A glycine in a short loop between two helices marks the centre of the site on this Cro/CI family transcriptional regulator from Comamonadaceae. The binder is an antibody Fv, with heavy (HC) and light (LC) chains each numbered sequentially. All structures and binding changes here are computed predictions, not measurements.

Target sequence: MKPSEDSMEALDEAIAIAGGVGVLASRIGVAASAPNMWKKRRSVPAEHCPAIERETGVRCERLRACVPWDVLRMQSQPAVEA

Starting design: VH: EVQLVESGGGLVKPGGSLRLSCAASGFTLSSYPMHWVRQTPEKRLEWVATIIGKRGNTYFPDSVKGRFTISRDNAKNSLYLQMNSLRAEDTAVYYCARYNHGGEDDDQYGMDVWGQGTTVTVSS VL: DIVMTQTPLSLSVTPGQPASISCKSSQRVRESGEYINLNWYLQKPGQSPQLLIYNASNRASGVPDRFSGSGSGTDFTLKISRVEAEDVGVYYCMQQDLLLLTFGGGTKVEIK

That glycine is Gly19; residues without a chain label belong to the target. At the start, HC CDR3 covers the loop, HC CDR2 meets the acidic helix before it, LC CDR3 rests on Ile17, and LC CDR1 lies along the following helix.

## Mutant 1: HC 99 and HC 109

With threonine in place of HC Tyr99 and asparagine in place of HC Tyr109, predicted affinity is about level, and the start remains the working design. HC Thr99 loses the hydrogen bond to the Gly19 backbone. HC Asn109 bonds there instead, giving up the tyrosine's packing against Gly20 and Val23 and its bond to the Gly22 backbone. New packing by HC His101 on the loop and LC Ser32 on Val23 may compensate.

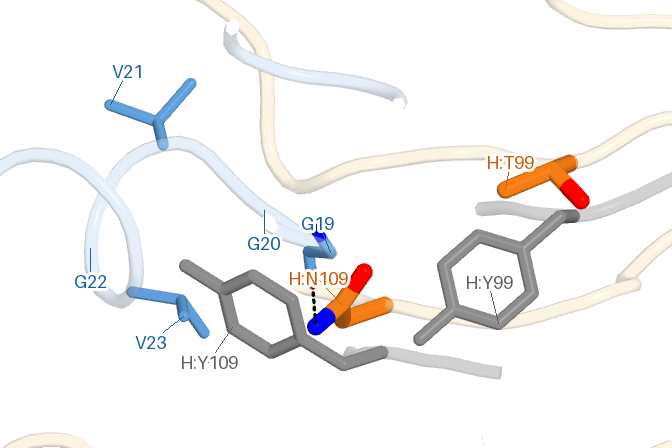
Threonine in place of HC Tyr99 and asparagine in place of HC Tyr109 near Gly19 to Val23, with old side chains gray, new ones orange and target residues blue. Here and below, any dashes link polar atoms that lie close in one sampled model; the description keeps to bonds found in a majority of the models.

## Mutant 2: HC 109

Phenylalanine in place of HC Tyr109 scores about the same as the working design and is not kept. The ring still lies against Val23 but loses Gly20 and, lacking a hydroxyl, the bond to Gly22. HC Tyr99 gains packing on Gly19. The hydroxyl appears dispensable in this setting.

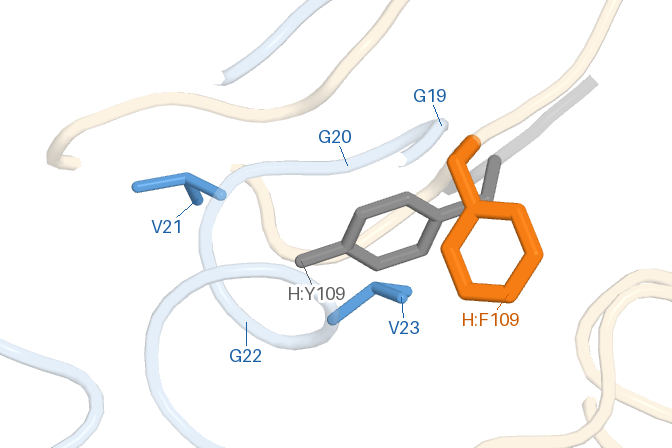
Phenylalanine in place of HC Tyr109, beside Gly19 to Val23.

## Mutant 3: HC 57 and LC 98

Threonine in place of HC Asn57 and glycine in place of LC Leu98 raise predicted affinity, and this mutant becomes the working design. HC Thr57 keeps the hydrogen bond to Glu13 and also packs against it, as its branched side chain allows. LC Gly98 only grazes Ala16 and Ile17, whereas leucine packed against Ile17. The contacts point to threonine as the benefit, but this pair alone cannot establish that.

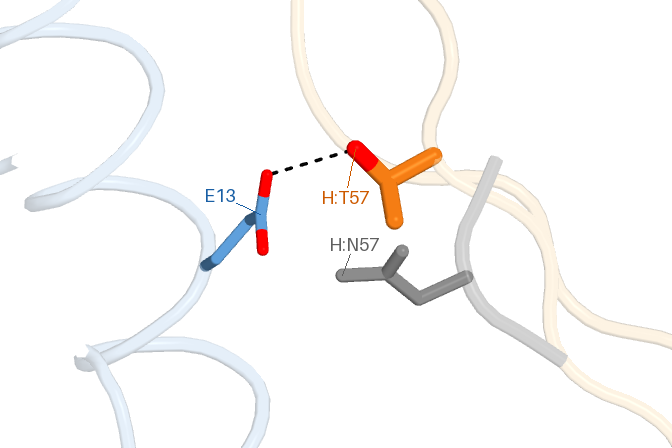
Threonine in place of HC Asn57, beside Glu13.

## Mutant 4: HC 109

With tryptophan in place of HC Tyr109, predicted affinity falls, so tyrosine stays. In the working design, tyrosine contacts Gly19, Gly20 and Val23 and bonds to the Gly22 backbone. Tryptophan covers Gly20, Gly22 and Val23 without that bond. Other contacts shift too, including a loss of HC Thr57 packing on Glu13, suggesting that the larger ring changes how the antibody sits.

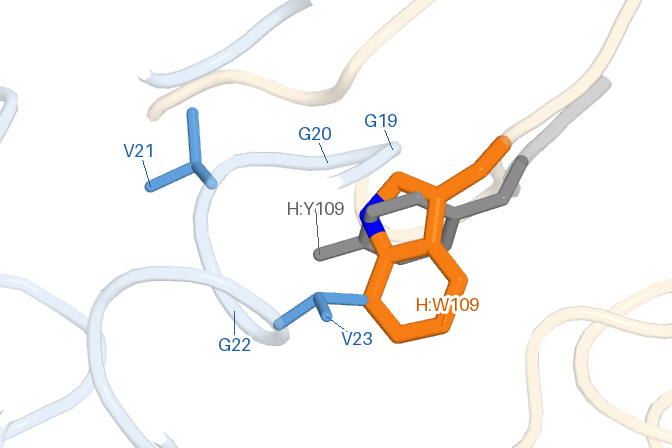
Tryptophan in place of HC Tyr109, with Gly19 to Val23.

## Mutant 5: HC 103 and LC 37

Glutamate in place of HC Gly103, with leucine in place of LC Asn37, scores above the working design, and both are carried forward. Where glycine only brushed Asn36, HC Glu103 forms a salt bridge with Lys39, although it also approaches the like-charged Asp12. LC Leu37 trades a hydrogen bond to the Ala18 backbone for packing on Gly19. Nearby, HC Asp105 and the HC Gly102 backbone gain bonds to Asn36. Charge pairing, nonpolar cover for the loop or both could account for the gain.

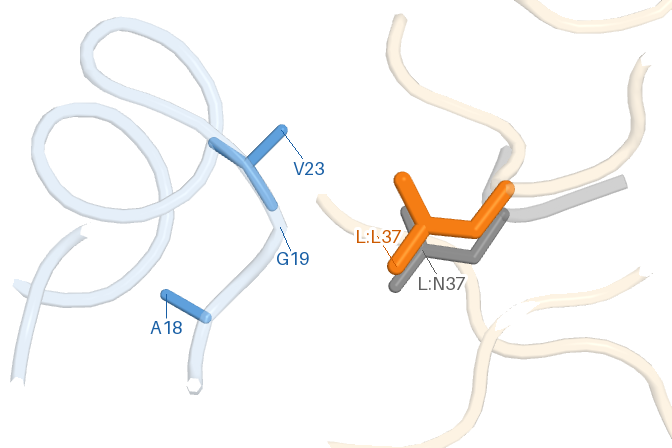
Leucine in place of LC Asn37, near Ala18, Gly19 and Val23.

## Mutant 6: HC 52 and HC 102

Tryptophan in place of HC Ile52 and serine in place of HC Gly102 score far below the working design and are dropped. No reliable pose emerges, so the new contacts are unknown. The isoleucine had fitted against Glu13 and Ala16, and the glycine backbone had bonded to Asn36. Tryptophan may crowd the helix, or serine may restrict the shape of HC CDR3.

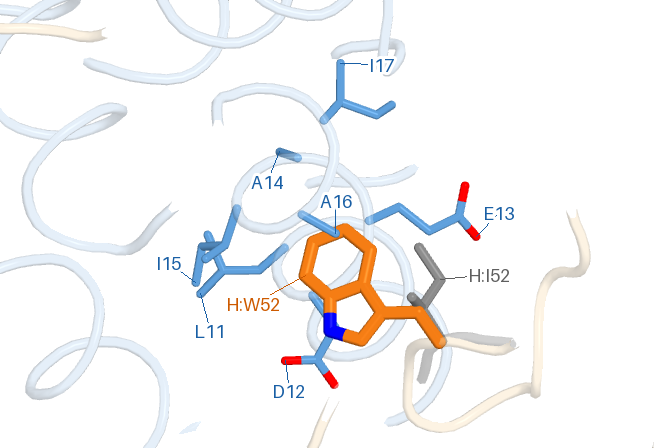
Tryptophan in place of HC Ile52, overlaid on the earlier design's pose beside Leu11 to Ile17.

## Mutant 7: HC 52

Histidine in place of HC Ile52 lowers predicted affinity, and isoleucine is retained. Histidine still meets Ala16 but shifts from Glu13 to Asp12. HC His101 and LC Gln96 lose their contacts with Ala16, and LC Leu37 leaves Gly19. A polar ring probably fits this small nonpolar patch less well than an aliphatic side chain.

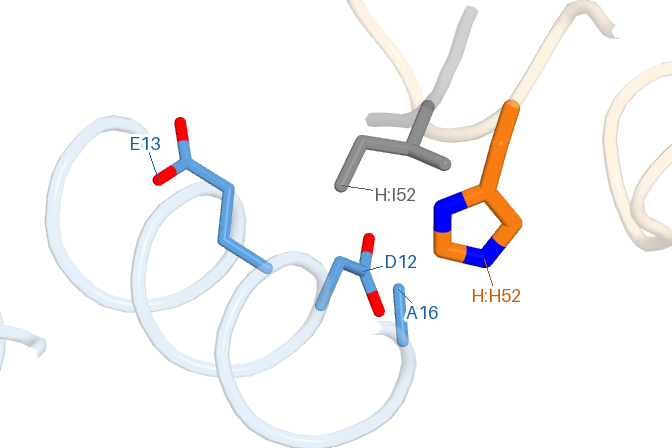
Histidine in place of HC Ile52, with Asp12, Glu13 and Ala16.

## Mutant 8: HC 54 and LC 99

With serine in place of HC Lys54 and histidine in place of LC Leu99, predicted affinity falls, and neither is kept. HC Ser54 bonds to and packs against Glu9, which lysine bonded through its backbone, and HC Arg55 gains a salt bridge there. LC His99, however, makes no lasting contact where leucine covered Ala16 and Ile17. Losing that nonpolar packing, or a positive charge near the acidic helix, may outweigh the gains.

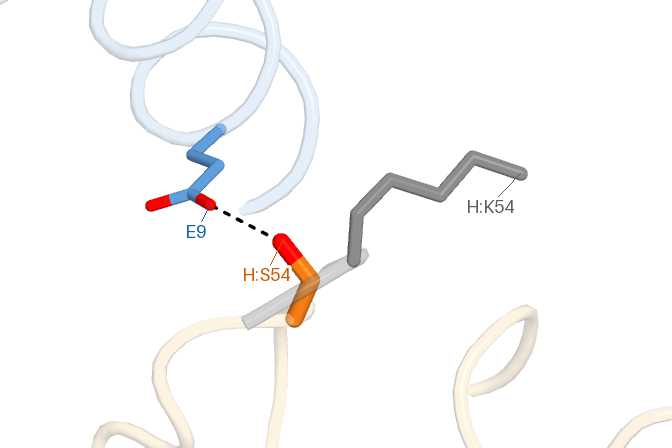
Serine in place of HC Lys54, beside Glu9.

## Mutant 9: LC 98

With leucine in place of LC Gly98, predicted affinity rises, and the starting residue returns to the working design. Leucine packs against Ile17, which glycine scarcely reached, plausibly shielding it from water. HC Pro33 gains contact with Ala16 and HC Tyr99 with Gly19, although HC His101 leaves Gly20 and LC Ser32 loses bonds to the target backbone. The result suggests that mutant 3 improved despite its glycine.

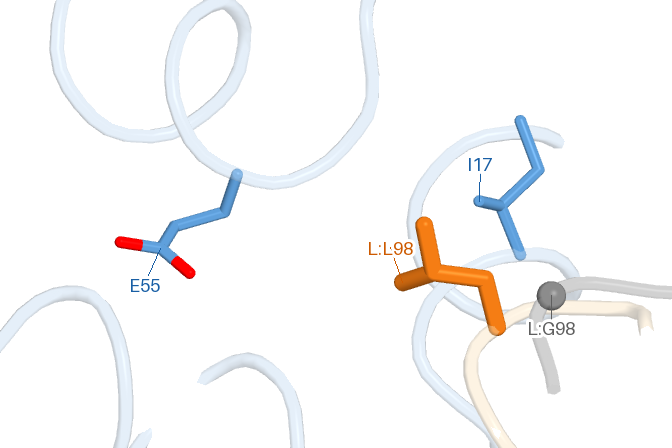
Leucine in place of LC Gly98, with Ile17 and Glu55.

## Mutant 10: HC 55

Aspartate in place of HC Arg55 makes predicted affinity fall sharply, so arginine stays. Arginine forms a salt bridge with Glu13 and packs against Arg62 despite their shared charge. Aspartate contacts Glu9 through packing and a backbone hydrogen bond, but brings negative charge close to Asp6 and Glu9. Exchanging attraction for repulsion on this acidic surface is the likely cost. HC His101 also loses Asp12 and Ala16.

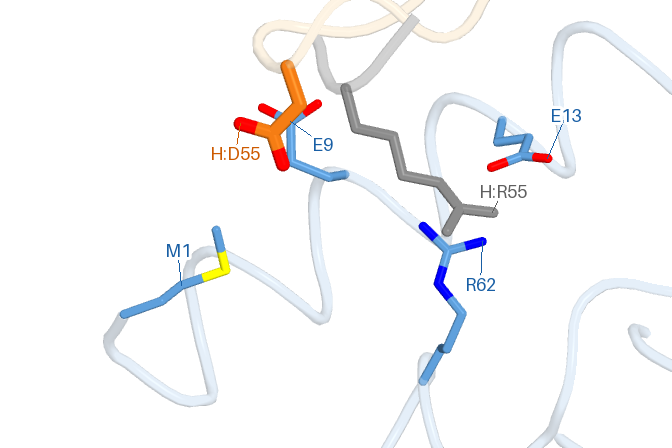
Aspartate in place of HC Arg55, with Met1, Glu9, Glu13 and Arg62.

## Mutant 11: HC 99 and HC 109

Phenylalanine in place of HC Tyr99, with threonine in place of HC Tyr109, scores far below the working design and is set aside. The tyrosines' bonds to the Gly19 and Gly22 backbones disappear, and their packing dwindles to glancing contact with the loop. Mutant 1 tolerated losing both tyrosines in an earlier background, perhaps because asparagine supplied a replacement bond and other residues added packing. No such compensation appears at the loop here.

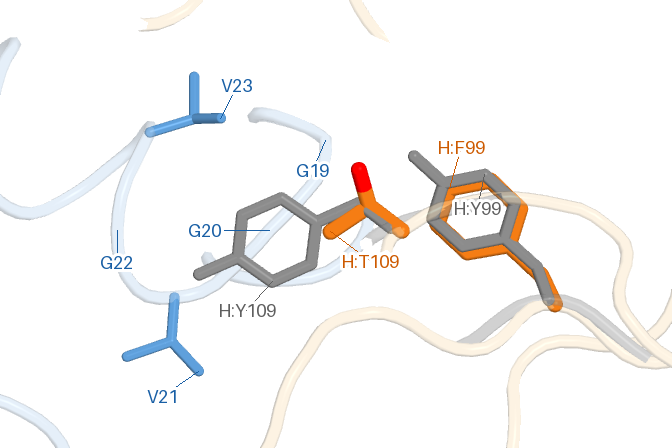
Phenylalanine in place of HC Tyr99 and threonine in place of HC Tyr109, near Gly19 to Val23.

## Mutant 12: LC 30 and LC 99

With tryptophan in place of both LC Arg30 and LC Leu99, predicted affinity falls steeply, and the working design stands. The complex cannot be modelled with confidence. Removing the arginine might ease repulsion from Arg27, but the leucine that packed against Ile17 is also gone. Either bulky ring could obstruct the fit.

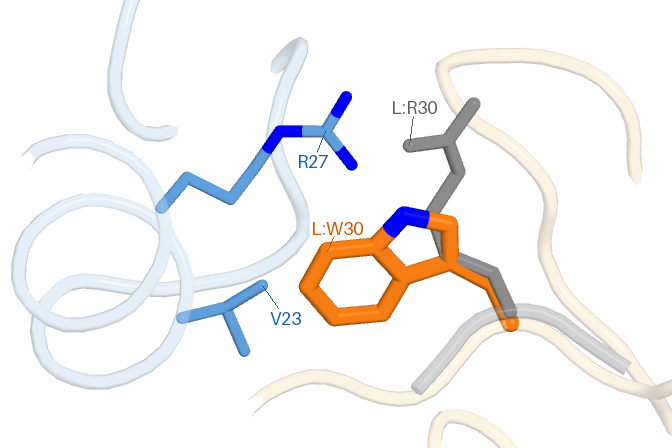
Tryptophan in place of LC Arg30, with Val23 and Arg27.

## Mutant 13: HC 109 and LC 99

Threonine in place of HC Tyr109 and tryptophan in place of LC Leu99 score far below the working design and are discarded. The pose is too uncertain to assign contacts. Threonine is probably too short to reproduce the tyrosine's reach to Gly22 and Val23, and tryptophan may be too large beside Ile17. Each also appears in another poorly scoring pair, so neither can be singled out.

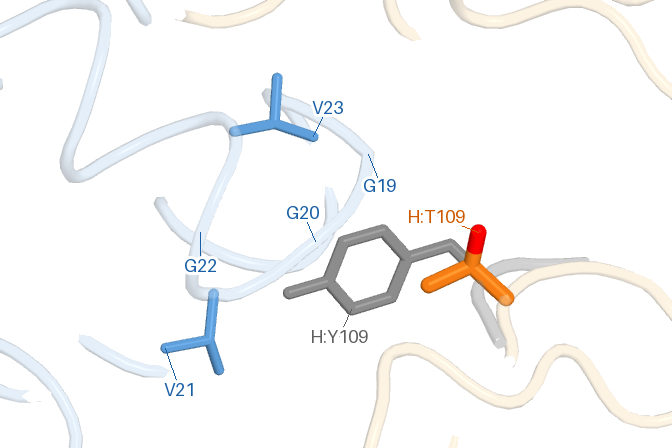
Threonine in place of HC Tyr109, overlaid on the earlier design's pose near Gly19 to Val23.

## Mutant 14: HC 109 and LC 33

Serine in place of HC Tyr109 and tyrosine in place of LC Gly33 bring a large fall in predicted affinity and are not adopted. HC Ser109 bonds to the Gly19 backbone but gives up Gly20, Gly22 and Val23. LC Tyr33 only skims Ser26, losing the glycine's backbone bond. New contacts, including a salt bridge from LC Arg30 to Glu55, do not offset the losses. Because asparagine made a similar trade at HC 109 in mutant 1, the LC mutation may bear part of the cost.

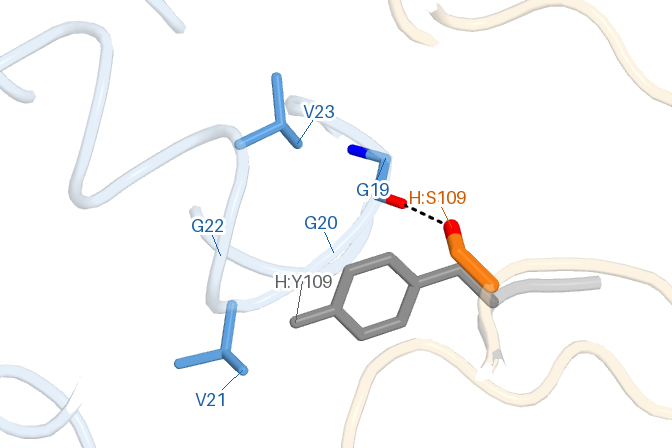
Serine in place of HC Tyr109, beside Gly19 to Val23.

## Mutant 15: LC 37 and LC 99

With glycine in place of LC Leu37 and tyrosine in place of LC Leu99, the mutant scores far below the working design, and both leucines stay. They contact Val23 and Ile17, respectively, while the mutant yields no dependable pose. Glycine may leave a gap, and tyrosine may crowd a space suited to leucine.

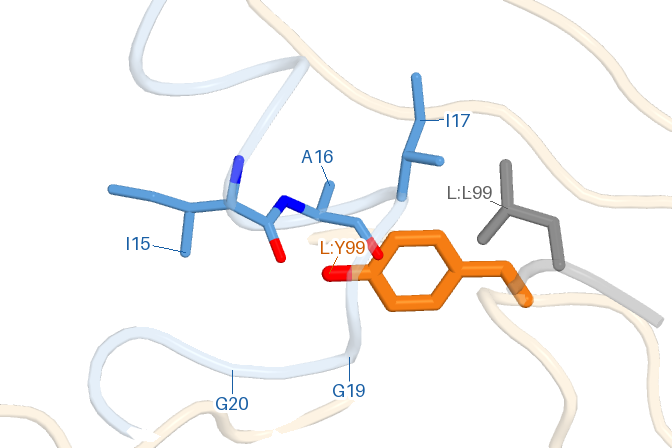
Tyrosine in place of LC Leu99, overlaid on the earlier design's pose near Ile15 to Ile17, Gly19 and Gly20.

## The resulting design

Mutant 9 is the best design overall, with a confidently modelled interface and predicted affinity far above that of the start. It carries threonine in place of HC Asn57, glutamate in place of HC Gly103 and leucine in place of LC Asn37. Its model no longer shows HC Thr57 contacting Glu13 or HC Glu103 pairing with Lys39, so the contacts only partly explain the gain.

Final design: VH: EVQLVESGGGLVKPGGSLRLSCAASGFTLSSYPMHWVRQTPEKRLEWVATIIGKRGTTYFPDSVKGRFTISRDNAKNSLYLQMNSLRAEDTAVYYCARYNHGEEDDDQYGMDVWGQGTTVTVSS VL: DIVMTQTPLSLSVTPGQPASISCKSSQRVRESGEYILLNWYLQKPGQSPQLLIYNASNRASGVPDRFSGSGSGTDFTLKISRVEAEDVGVYYCMQQDLLLLTFGGGTKVEIK

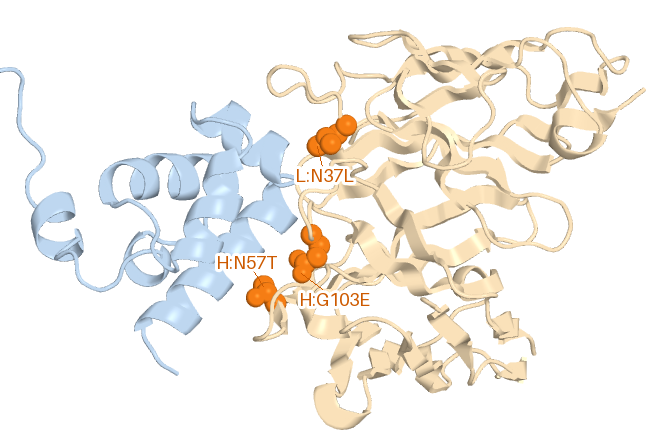
The whole final complex, with the target pale blue, the binder pale orange and side chains that differ from the start as orange spheres.

The predictions favor aliphatic side chains around Ala16 and Ile17 and a positive charge facing the acidic helix. Single mutations support HC Ile52, LC Leu98 and HC Arg55. Support for LC Leu99, LC Leu37, HC Thr57 and HC Glu103 comes only from pairs.

Around the glycine loop, the favored design combines close packing with hydrogen bonds to the target backbone, through HC Tyr99, HC His101 and HC Tyr109. Phenylalanine is tolerated at HC 109 in the starting background. LC Ser32, LC Gly33 and LC Tyr35 extend the interface along the following helix.

The predictions argue against negative charge at HC 55, histidine at HC 52, tryptophan at HC 109 and glycine at LC 98. Less certainly, paired mutations also disfavor aromatic rings at LC 99 or LC 33, tryptophan at HC 52, and serine or threonine at HC 109.